Side-chain swaps in a minibinder against a bacterial VOC family protein

The target is a VOC family protein from bacteria.

Target sequence: MPEAKDVKVFVPTKNFQESLTYYLALGWKKHWGDEKLAELELGNTRIYLQAHYNKGWANNFMMYINVDSAQEWYEHIQKVLGQHNYKYARVKPPKEEPHAIVTYAWDPCGVLLHFAQDK

Starting binder sequence: GYMLVDYENKDGNEMVAIFKMEGDTPVLADVMSKYNFELQVDDAKTEEELEAVLDELVEQHGDDPVELN

Computed backbone of the complex, before any changes:
């Protein structure tokens, strides 16, 4: 079968610059971008953050990010949200799930992020 | 106030519709998966806390169109 090198998903933003600063502040690294599209990397994966938005799309878009410590990510996100004004971004304390401890966060346009520590 | 309606959409997905009450008239304000909705509200212990979360959700997406599907 033909080989593929990677997969990148397109992530919606209502306010592109606000979302871009949010992901950069959390620790995503920008490889390139303009005012409408940015390639961001965390760990071994990349996403396209794009200036394109639909309420239903954002409300149902999710990322699941494996991390070493859900608690450390919670504290990191809390610090970022305390230092910046992301009106609608939120984070909740780590929650015990059957297979993981998970910190749940919502980005500025409602995209749901799972920062999951495997048990 | 708000009116919350659990429903199954035409594709079989569990959804929550959020209606904002304007007098006696419910006006559709937002729709999301039941999974996302329950995570949004799972730590709201009072009606006031629930309404605060719903206020933010409706305000965040404010002027964008929304449909039941």
């Amino acid at each position: 079968m033909p080989e593929a090198k990677d997969v990148k998903v397109f992530v919606p933003t209502k306010n592109f610059q606000e979302s871009l600063t949010y992901y950069l502040a959390l620790g995503w690294k920008k490889h390139w971008g303009d005012e409408k599209l940015a390639e961001l990397e965390l760990g071994n994966t990349r996403i396209y953050l794009q200036a394109h938005y639909n309420k239903g799309w954002a409300n149902n878009f999710m990322m699941y990010i494996n991390v070493d410590s859900a608690q450390e990510w919670y504290e990191h996100i809390q610090k970022v949200l305390g230092q910046h004004n992301y009106k609608y971004a939120r984070v909740k304390p780590p929650k015990e799930e059957p297979h993981a401890i998970v910190t749940y966060a919502w980005d500025p346009c409602g995209v749901l992020l799972h920062f999951a520590q495997d048990k | 106030g708000y009116m919350l309606v659990d429903y199954e959409n035409k594709d079989g997905n569990e959804m929550v519709a959020i209606f904002k009450m304007e007098g006696d008239t419910p006006v559709l304000a937002d729709v999301m998966s039941k999974y996302n909705f329950e995570l949004q509200v799972d730590d709201a212990k009072t009606e006031e806390e629930l309404e605060a979360v719903l206020d933010e959700l409706v305000e965040q997406h404010g002027d964008d169109p929304v449909e039941l599907n």

All structures and outcomes here are computed rather than measured, and real binding may differ.

1. What happens when the starting binder takes Asp30→Arg + Asp64→Arg? Prediction: The modelled interaction gets weaker, with no reliable placement of the binder. Asp30, in the binder's third strand, rests against the target's Lys55 and hydrogen-bonds to its Asn59, while Asp64, in a loop, forms a salt bridge with the target's Lys14. Arginines probably face repulsion from these lysines. The starting design remains the running best.

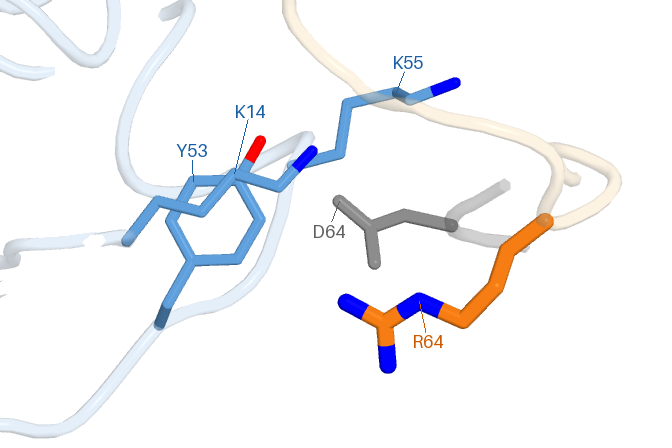
Asp64→Arg, overlaid on the earlier design's pose, with the old side chain gray, the new one orange and the target's Lys14, Tyr53 and Lys55 blue. The close-ups each come from a single predicted structure, whose polar contacts are dashed; the description keeps to bonds found in a majority of the models.

2. How does the binder respond to Tyr35→Glu + Val53→Glu? Prediction: A weaker modelled interaction follows, and the pose is uncertain. Tyr35, in the first helix, lies against the target's Met62 and Leu112 and hydrogen-bonds to its His114. Glutamate would put a charge on that greasy patch. Val53, in the second helix, has no lasting target contact, though its swap could disturb the fold. Neither swap is kept.

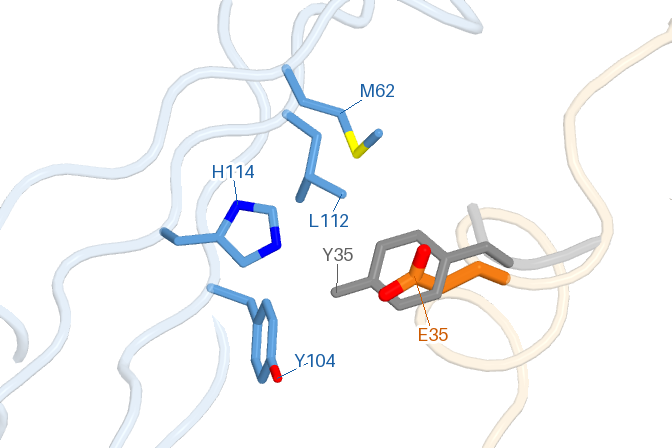
Tyr35→Glu beside the target's Met62, Tyr104, Leu112 and His114.

3. What about Met32→Ile + Val53→Leu + Asp64→Asn? Prediction: The modelled interaction is about the same. Ile32 leans on the target's Asn59 as methionine does, and Leu53 only grazes the target's Arg90. Asn64 still meets the target's Tyr53 and Lys55 but gives up aspartate's polar links, including the bridge to Lys14. A new salt bridge from the binder's Asp30 to the target's Lys55 may compensate. The starting design stays.

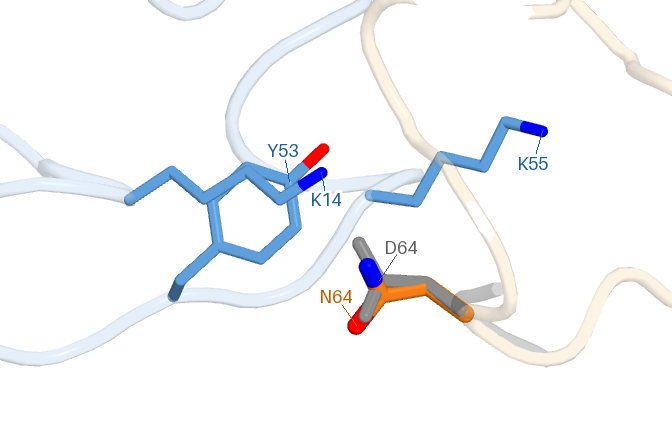
Asp64→Asn near the target's Lys14, Tyr53 and Lys55.

4. Does Asp30→Glu + Gln60→Met + Asp64→Phe shift the balance? Prediction: The modelled interaction holds roughly level. Glu30 adds a salt bridge to the target's Lys55. Met60, in the second helix, trades a hydrogen bond to the backbone of the target's Pro108 for packing against its Cys109 and Gly110. Phe64 rests on the target's Lys14 and Tyr53 without aspartate's polar bonds. Gains and losses may cancel, and nothing carries forward.

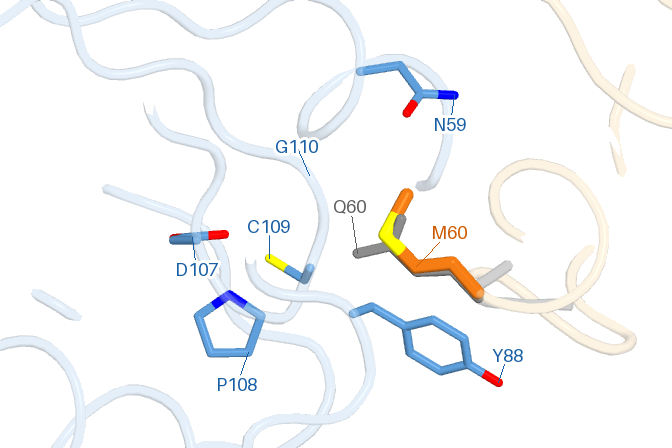
Gln60→Met with the target's Tyr88, Pro108, Cys109 and Gly110.

5. What comes of Tyr35→Leu + Leu39→Trp + Glu56→Asp? Prediction: The modelled interaction gets much weaker, leaving no trustworthy pose. Leu39, in the first helix, normally sits against the target's Tyr104 and Trp106, where tryptophan may be too bulky. Leu35 cannot make tyrosine's hydrogen bond to the target's His114. Glu56, in the second helix, only brushes the target, so the first-helix swaps are the likelier causes. All are dropped.

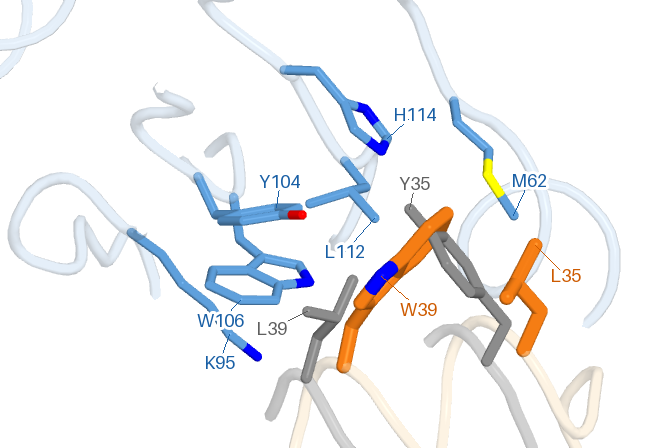
Leu39→Trp and Tyr35→Leu among the target's Met62, Tyr104, Trp106, Leu112 and His114.

6. Where does Leu39→Asp + Asp43→Glu + Glu56→Ala lead? Prediction: It leads to a far weaker modelled interaction and no settled pose. Aspartate at 39 offers the target's aromatic rings a short, charged side chain in place of a hydrophobic one, a plausible cause. Glu43 keeps the charge with which loop residue Asp43 pairs with the target's Lys92, but changes its reach. Ala56 removes little direct contact. The starting design stands.

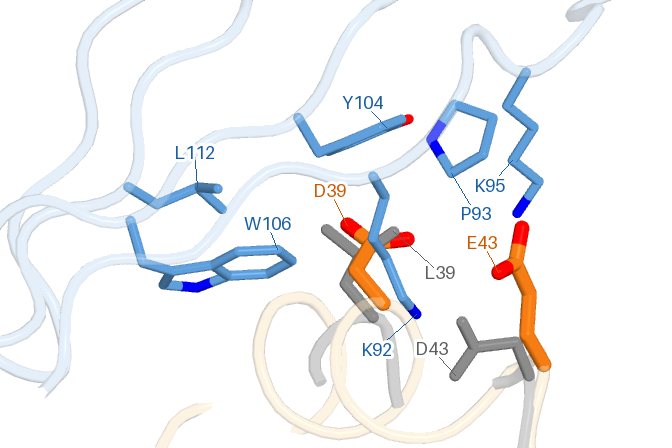
Leu39→Asp and Asp43→Glu near the target's Lys92, Lys95, Tyr104 and Trp106.

7. How does Ser33→Asn + Gln60→Leu fare? Prediction: The modelled interaction gets stronger. In the third strand, Ser33 reaches the target's Asn60 through its backbone, whereas Asn33 uses its side chain to bond with Asn60 and the backbone of the target's Asn59. Leu60 loses the hydrogen bond to the target's Pro108 but packs against its Tyr88 and Cys109, which plausibly suit a nonpolar group. Either swap or both may be responsible, and this becomes the running best.

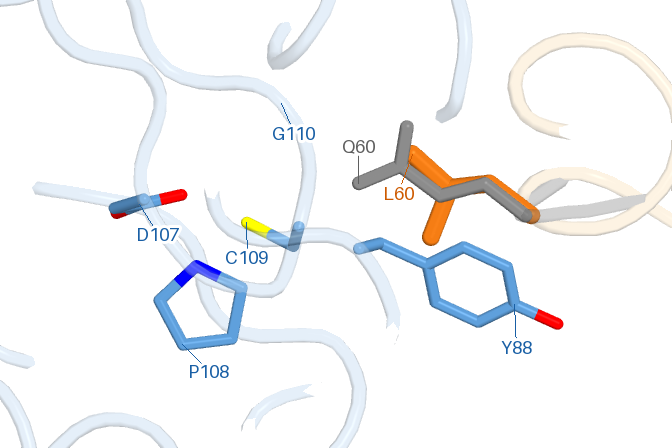
Gln60→Leu beside the target's Tyr88, Pro108 and Cys109.

8. What does Leu39→Glu + Leu60→Phe do to this running best? Prediction: It weakens the modelled interaction. Glu39 gains salt bridges to the target's Lys92 and Lys95, yet sits against aromatic rings and close to the target's like-charged Glu97. Phe60 spreads onto the target's Lys14 and Pro108, while the binder's Glu59 loses its hold on the target's Lys87 and Tyr88. The added contacts apparently fail to cover these costs, and both leucines stay.

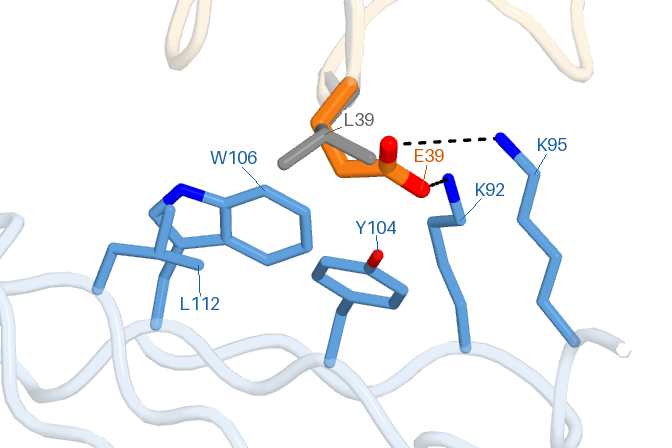
Leu39→Glu with the target's Lys92, Lys95, Tyr104 and Trp106.

9. And Asp30→Leu + Leu60→Ile? Prediction: The modelled interaction comes out weaker. Leu30 loses aspartate's hydrogen bond to the target's Asn59 and hardly reaches that residue or its Lys55. Ile60 has the same partners as leucine. The contacts thus point to the loss of a polar group at 30, although isoleucine's different branching may also matter. The running best is unchanged.

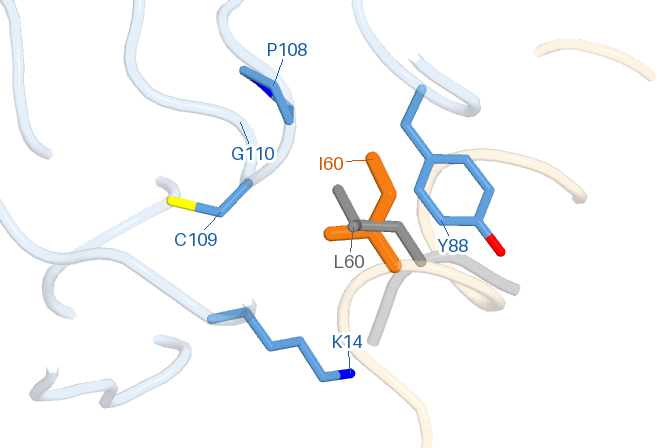
Leu60→Ile near the target's Lys14, Tyr88 and Cys109.

10. What follows from Gln40→Tyr + Pro65→Glu? Prediction: There is little change in the modelled interaction. Tyr40, in the first helix, lies against the target's Arg90 and Trp106 but sheds some of glutamine's hydrogen bonds. Glu65, in a loop, loses proline's faint touch on the target's Lys55. The binder's third strand also gives up hydrogen bonds, while its Asp30 and Asp43 gain salt bridges. The pair is not kept.

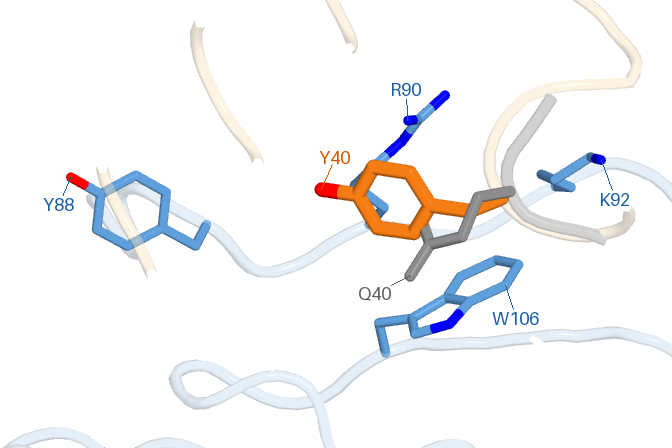
Gln40→Tyr with the target's Tyr88, Arg90, Lys92 and Trp106.

11. What if the swaps are Gln40→Tyr + Glu56→Met? Prediction: The modelled interaction gets much stronger. Tyr40 again packs against the target's Arg90 and Trp106, good partners for an aromatic ring. Met56 settles on the target's Tyr88, which glutamate only skims, and the binder's Asp30 forms a salt bridge with the target's Lys55. The contrast with trial 10 suggests that Met56 matters, alone or with Tyr40, though Glu65 may have masked a gain there. This is the new running best.

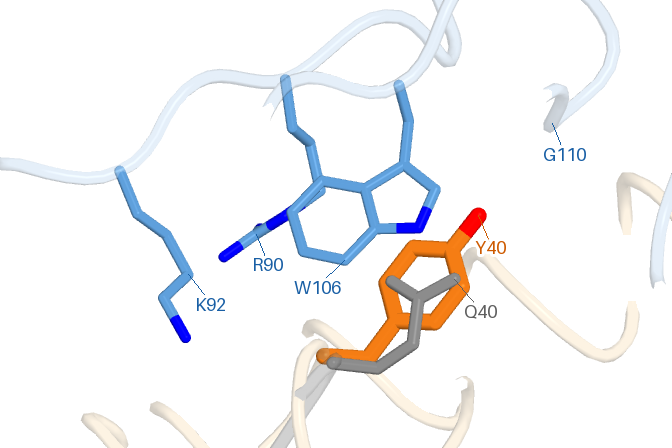
Gln40→Tyr beside the target's Arg90, Lys92 and Trp106.

12. Does Met32→Ile + Glu59→Asp make a difference? Prediction: The modelled interaction stays much as it is. Asp59, in the second helix, preserves glutamate's salt bridge to the target's Lys87, along with its hydrogen bond and packing at the target's Tyr88. The shorter acid seems able to do the same job. Ile32 has only a light touch on the target's Asn59. Neither swap is adopted.

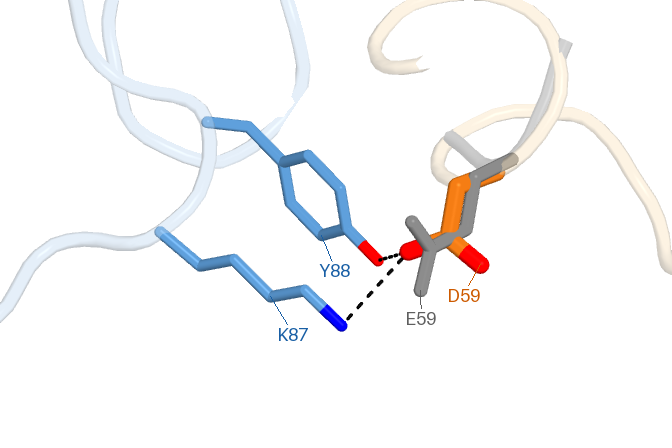
Glu59→Asp with the target's Lys87 and Tyr88.

13. How about Val31→Thr + Glu59→Asp + Val66→Gly? Prediction: The result is a stronger modelled interaction. Thr31 keeps the third strand's backbone hydrogen bond to the target's Lys55, and Asp59 keeps glutamate's partners. Gly66, in a loop, just reaches that lysine, and the binder's Asp64 now bonds to it through its own backbone instead of its side chain. These small shifts do not clearly explain the gain. All three swaps enter the running best.

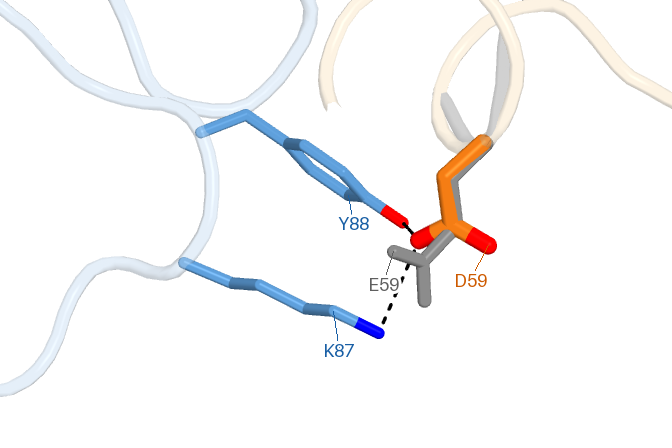
Glu59→Asp next to the target's Lys87 and Tyr88.

14. What is the effect of Asp30→Asn + Leu60→Gln? Prediction: The modelled interaction weakens. Neutral Asn30 makes a hydrogen bond to the target's Lys55 where aspartate makes a salt bridge. Gln60 still meets the target's Tyr88 but loses the packing on its Cys109 and the backbone bond to its Lys14. Losing either the charge pair or the nonpolar contact could explain the decline. Asp30 and Leu60 remain.

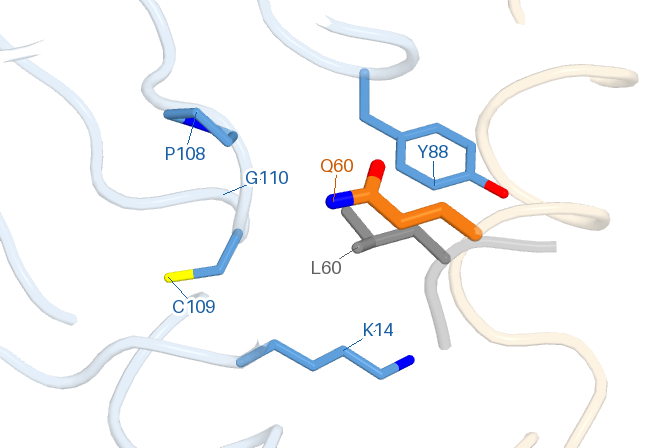
Leu60→Gln near the target's Lys14, Tyr88 and Cys109.

15. What does Tyr40→Leu + Leu60→Phe bring? Prediction: It brings a much weaker modelled interaction. Leu40 still touches the target's Trp106 but no longer covers its Arg90. Phe60 adds contact with the target's Lys14, while the binder's neighboring Asp59 loses its hydrogen bond to the target's Tyr88. A similar disturbance accompanies Phe60 in trial 8, so the ring may crowd this spot. Both swaps are discarded.

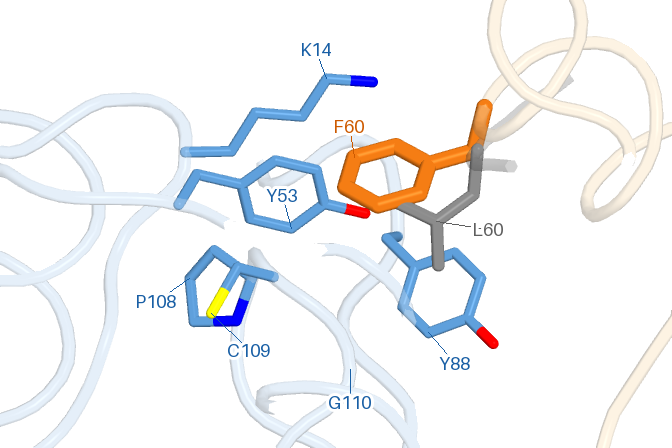
Leu60→Phe among the target's Lys14, Tyr53, Tyr88 and Cys109.

16. How does the complex take Tyr35→Trp + Tyr40→Phe? Prediction: The modelled interaction is far weaker. Trp35 retains the packing on the target's Met62 and Leu112 but lacks the hydrogen bond to its His114, and the binder's Asn33 lets go of the backbone of the target's Asn59. Phe40 keeps tyrosine's packing partners. Position 35 is the likelier cause, although the contacts only partly explain so large a drop. Both tyrosines stay.

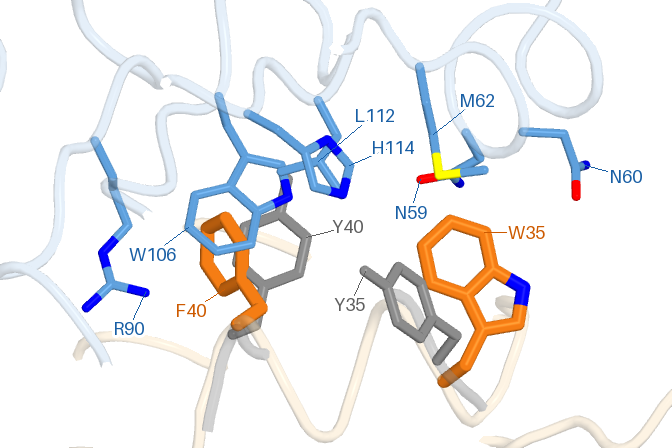
Tyr35→Trp and Tyr40→Phe with the target's Met62, Arg90, Trp106, Leu112 and His114.

17. What happens with Asn33→Thr + Tyr40→Met + Leu60→Val? Prediction: The modelled interaction gets much weaker, and no dependable pose emerges. Threonine may be too short for asparagine's bonds to the target's Asn59 and Asn60. Methionine offers no ring to the target's Arg90 and Trp106, and valine has less reach toward its Tyr88 and Cys109. Their separate effects cannot be told apart, and none is kept.

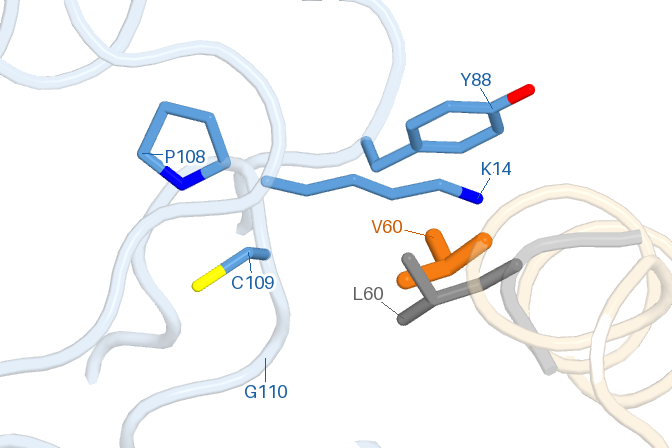
Leu60→Val beside the target's Lys14, Tyr88 and Cys109.

The best design overall comes from trial 13 and carries Val31→Thr + Ser33→Asn + Gln40→Tyr + Glu56→Met + Glu59→Asp + Gln60→Leu + Val66→Gly. Its interface is confidently predicted, and its modelled interaction is much stronger than that of the starting design.

Final binder sequence: GYMLVDYENKDGNEMVAIFKMEGDTPVLADTMNKYNFELYVDDAKTEEELEAVLDMLVDLHGDDPGELN

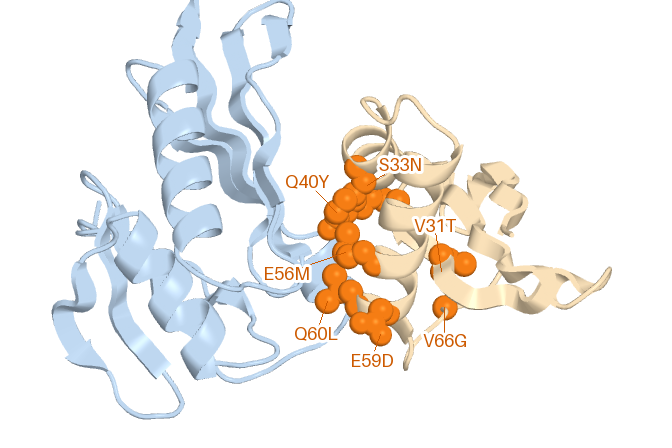
The whole final complex, with the target pale blue, the binder pale orange and the side chains that differ from the start as orange spheres.

So what does this target want from a binder? On the first helix, the predictions favor Tyr35, which combines packing on the target's Met62 and Leu112 with a hydrogen bond to its His114. They also favor Leu39 against the target's Tyr104 and Trp106, and Tyr40 across its Arg90 and Trp106. On the second helix, they favor nonpolar Met56 and Leu60 around the target's Tyr88.

Polar contacts surround this packing. The favored design has acids at 30, 42 and 59, facing the target's Lys55, its Lys92 and Lys95, and its Lys87, respectively. The binder's Asn33 and Asn36 supply hydrogen bonds around the target's Asn59, Asn60 and Trp106.

The predictions disfavor designs with arginines at 30 and 64, no acid at 30, an acid or tryptophan at 39, phenylalanine at 60, or a replacement for Tyr35. Because every swap is tested alongside others, these preferences are inferences from combinations.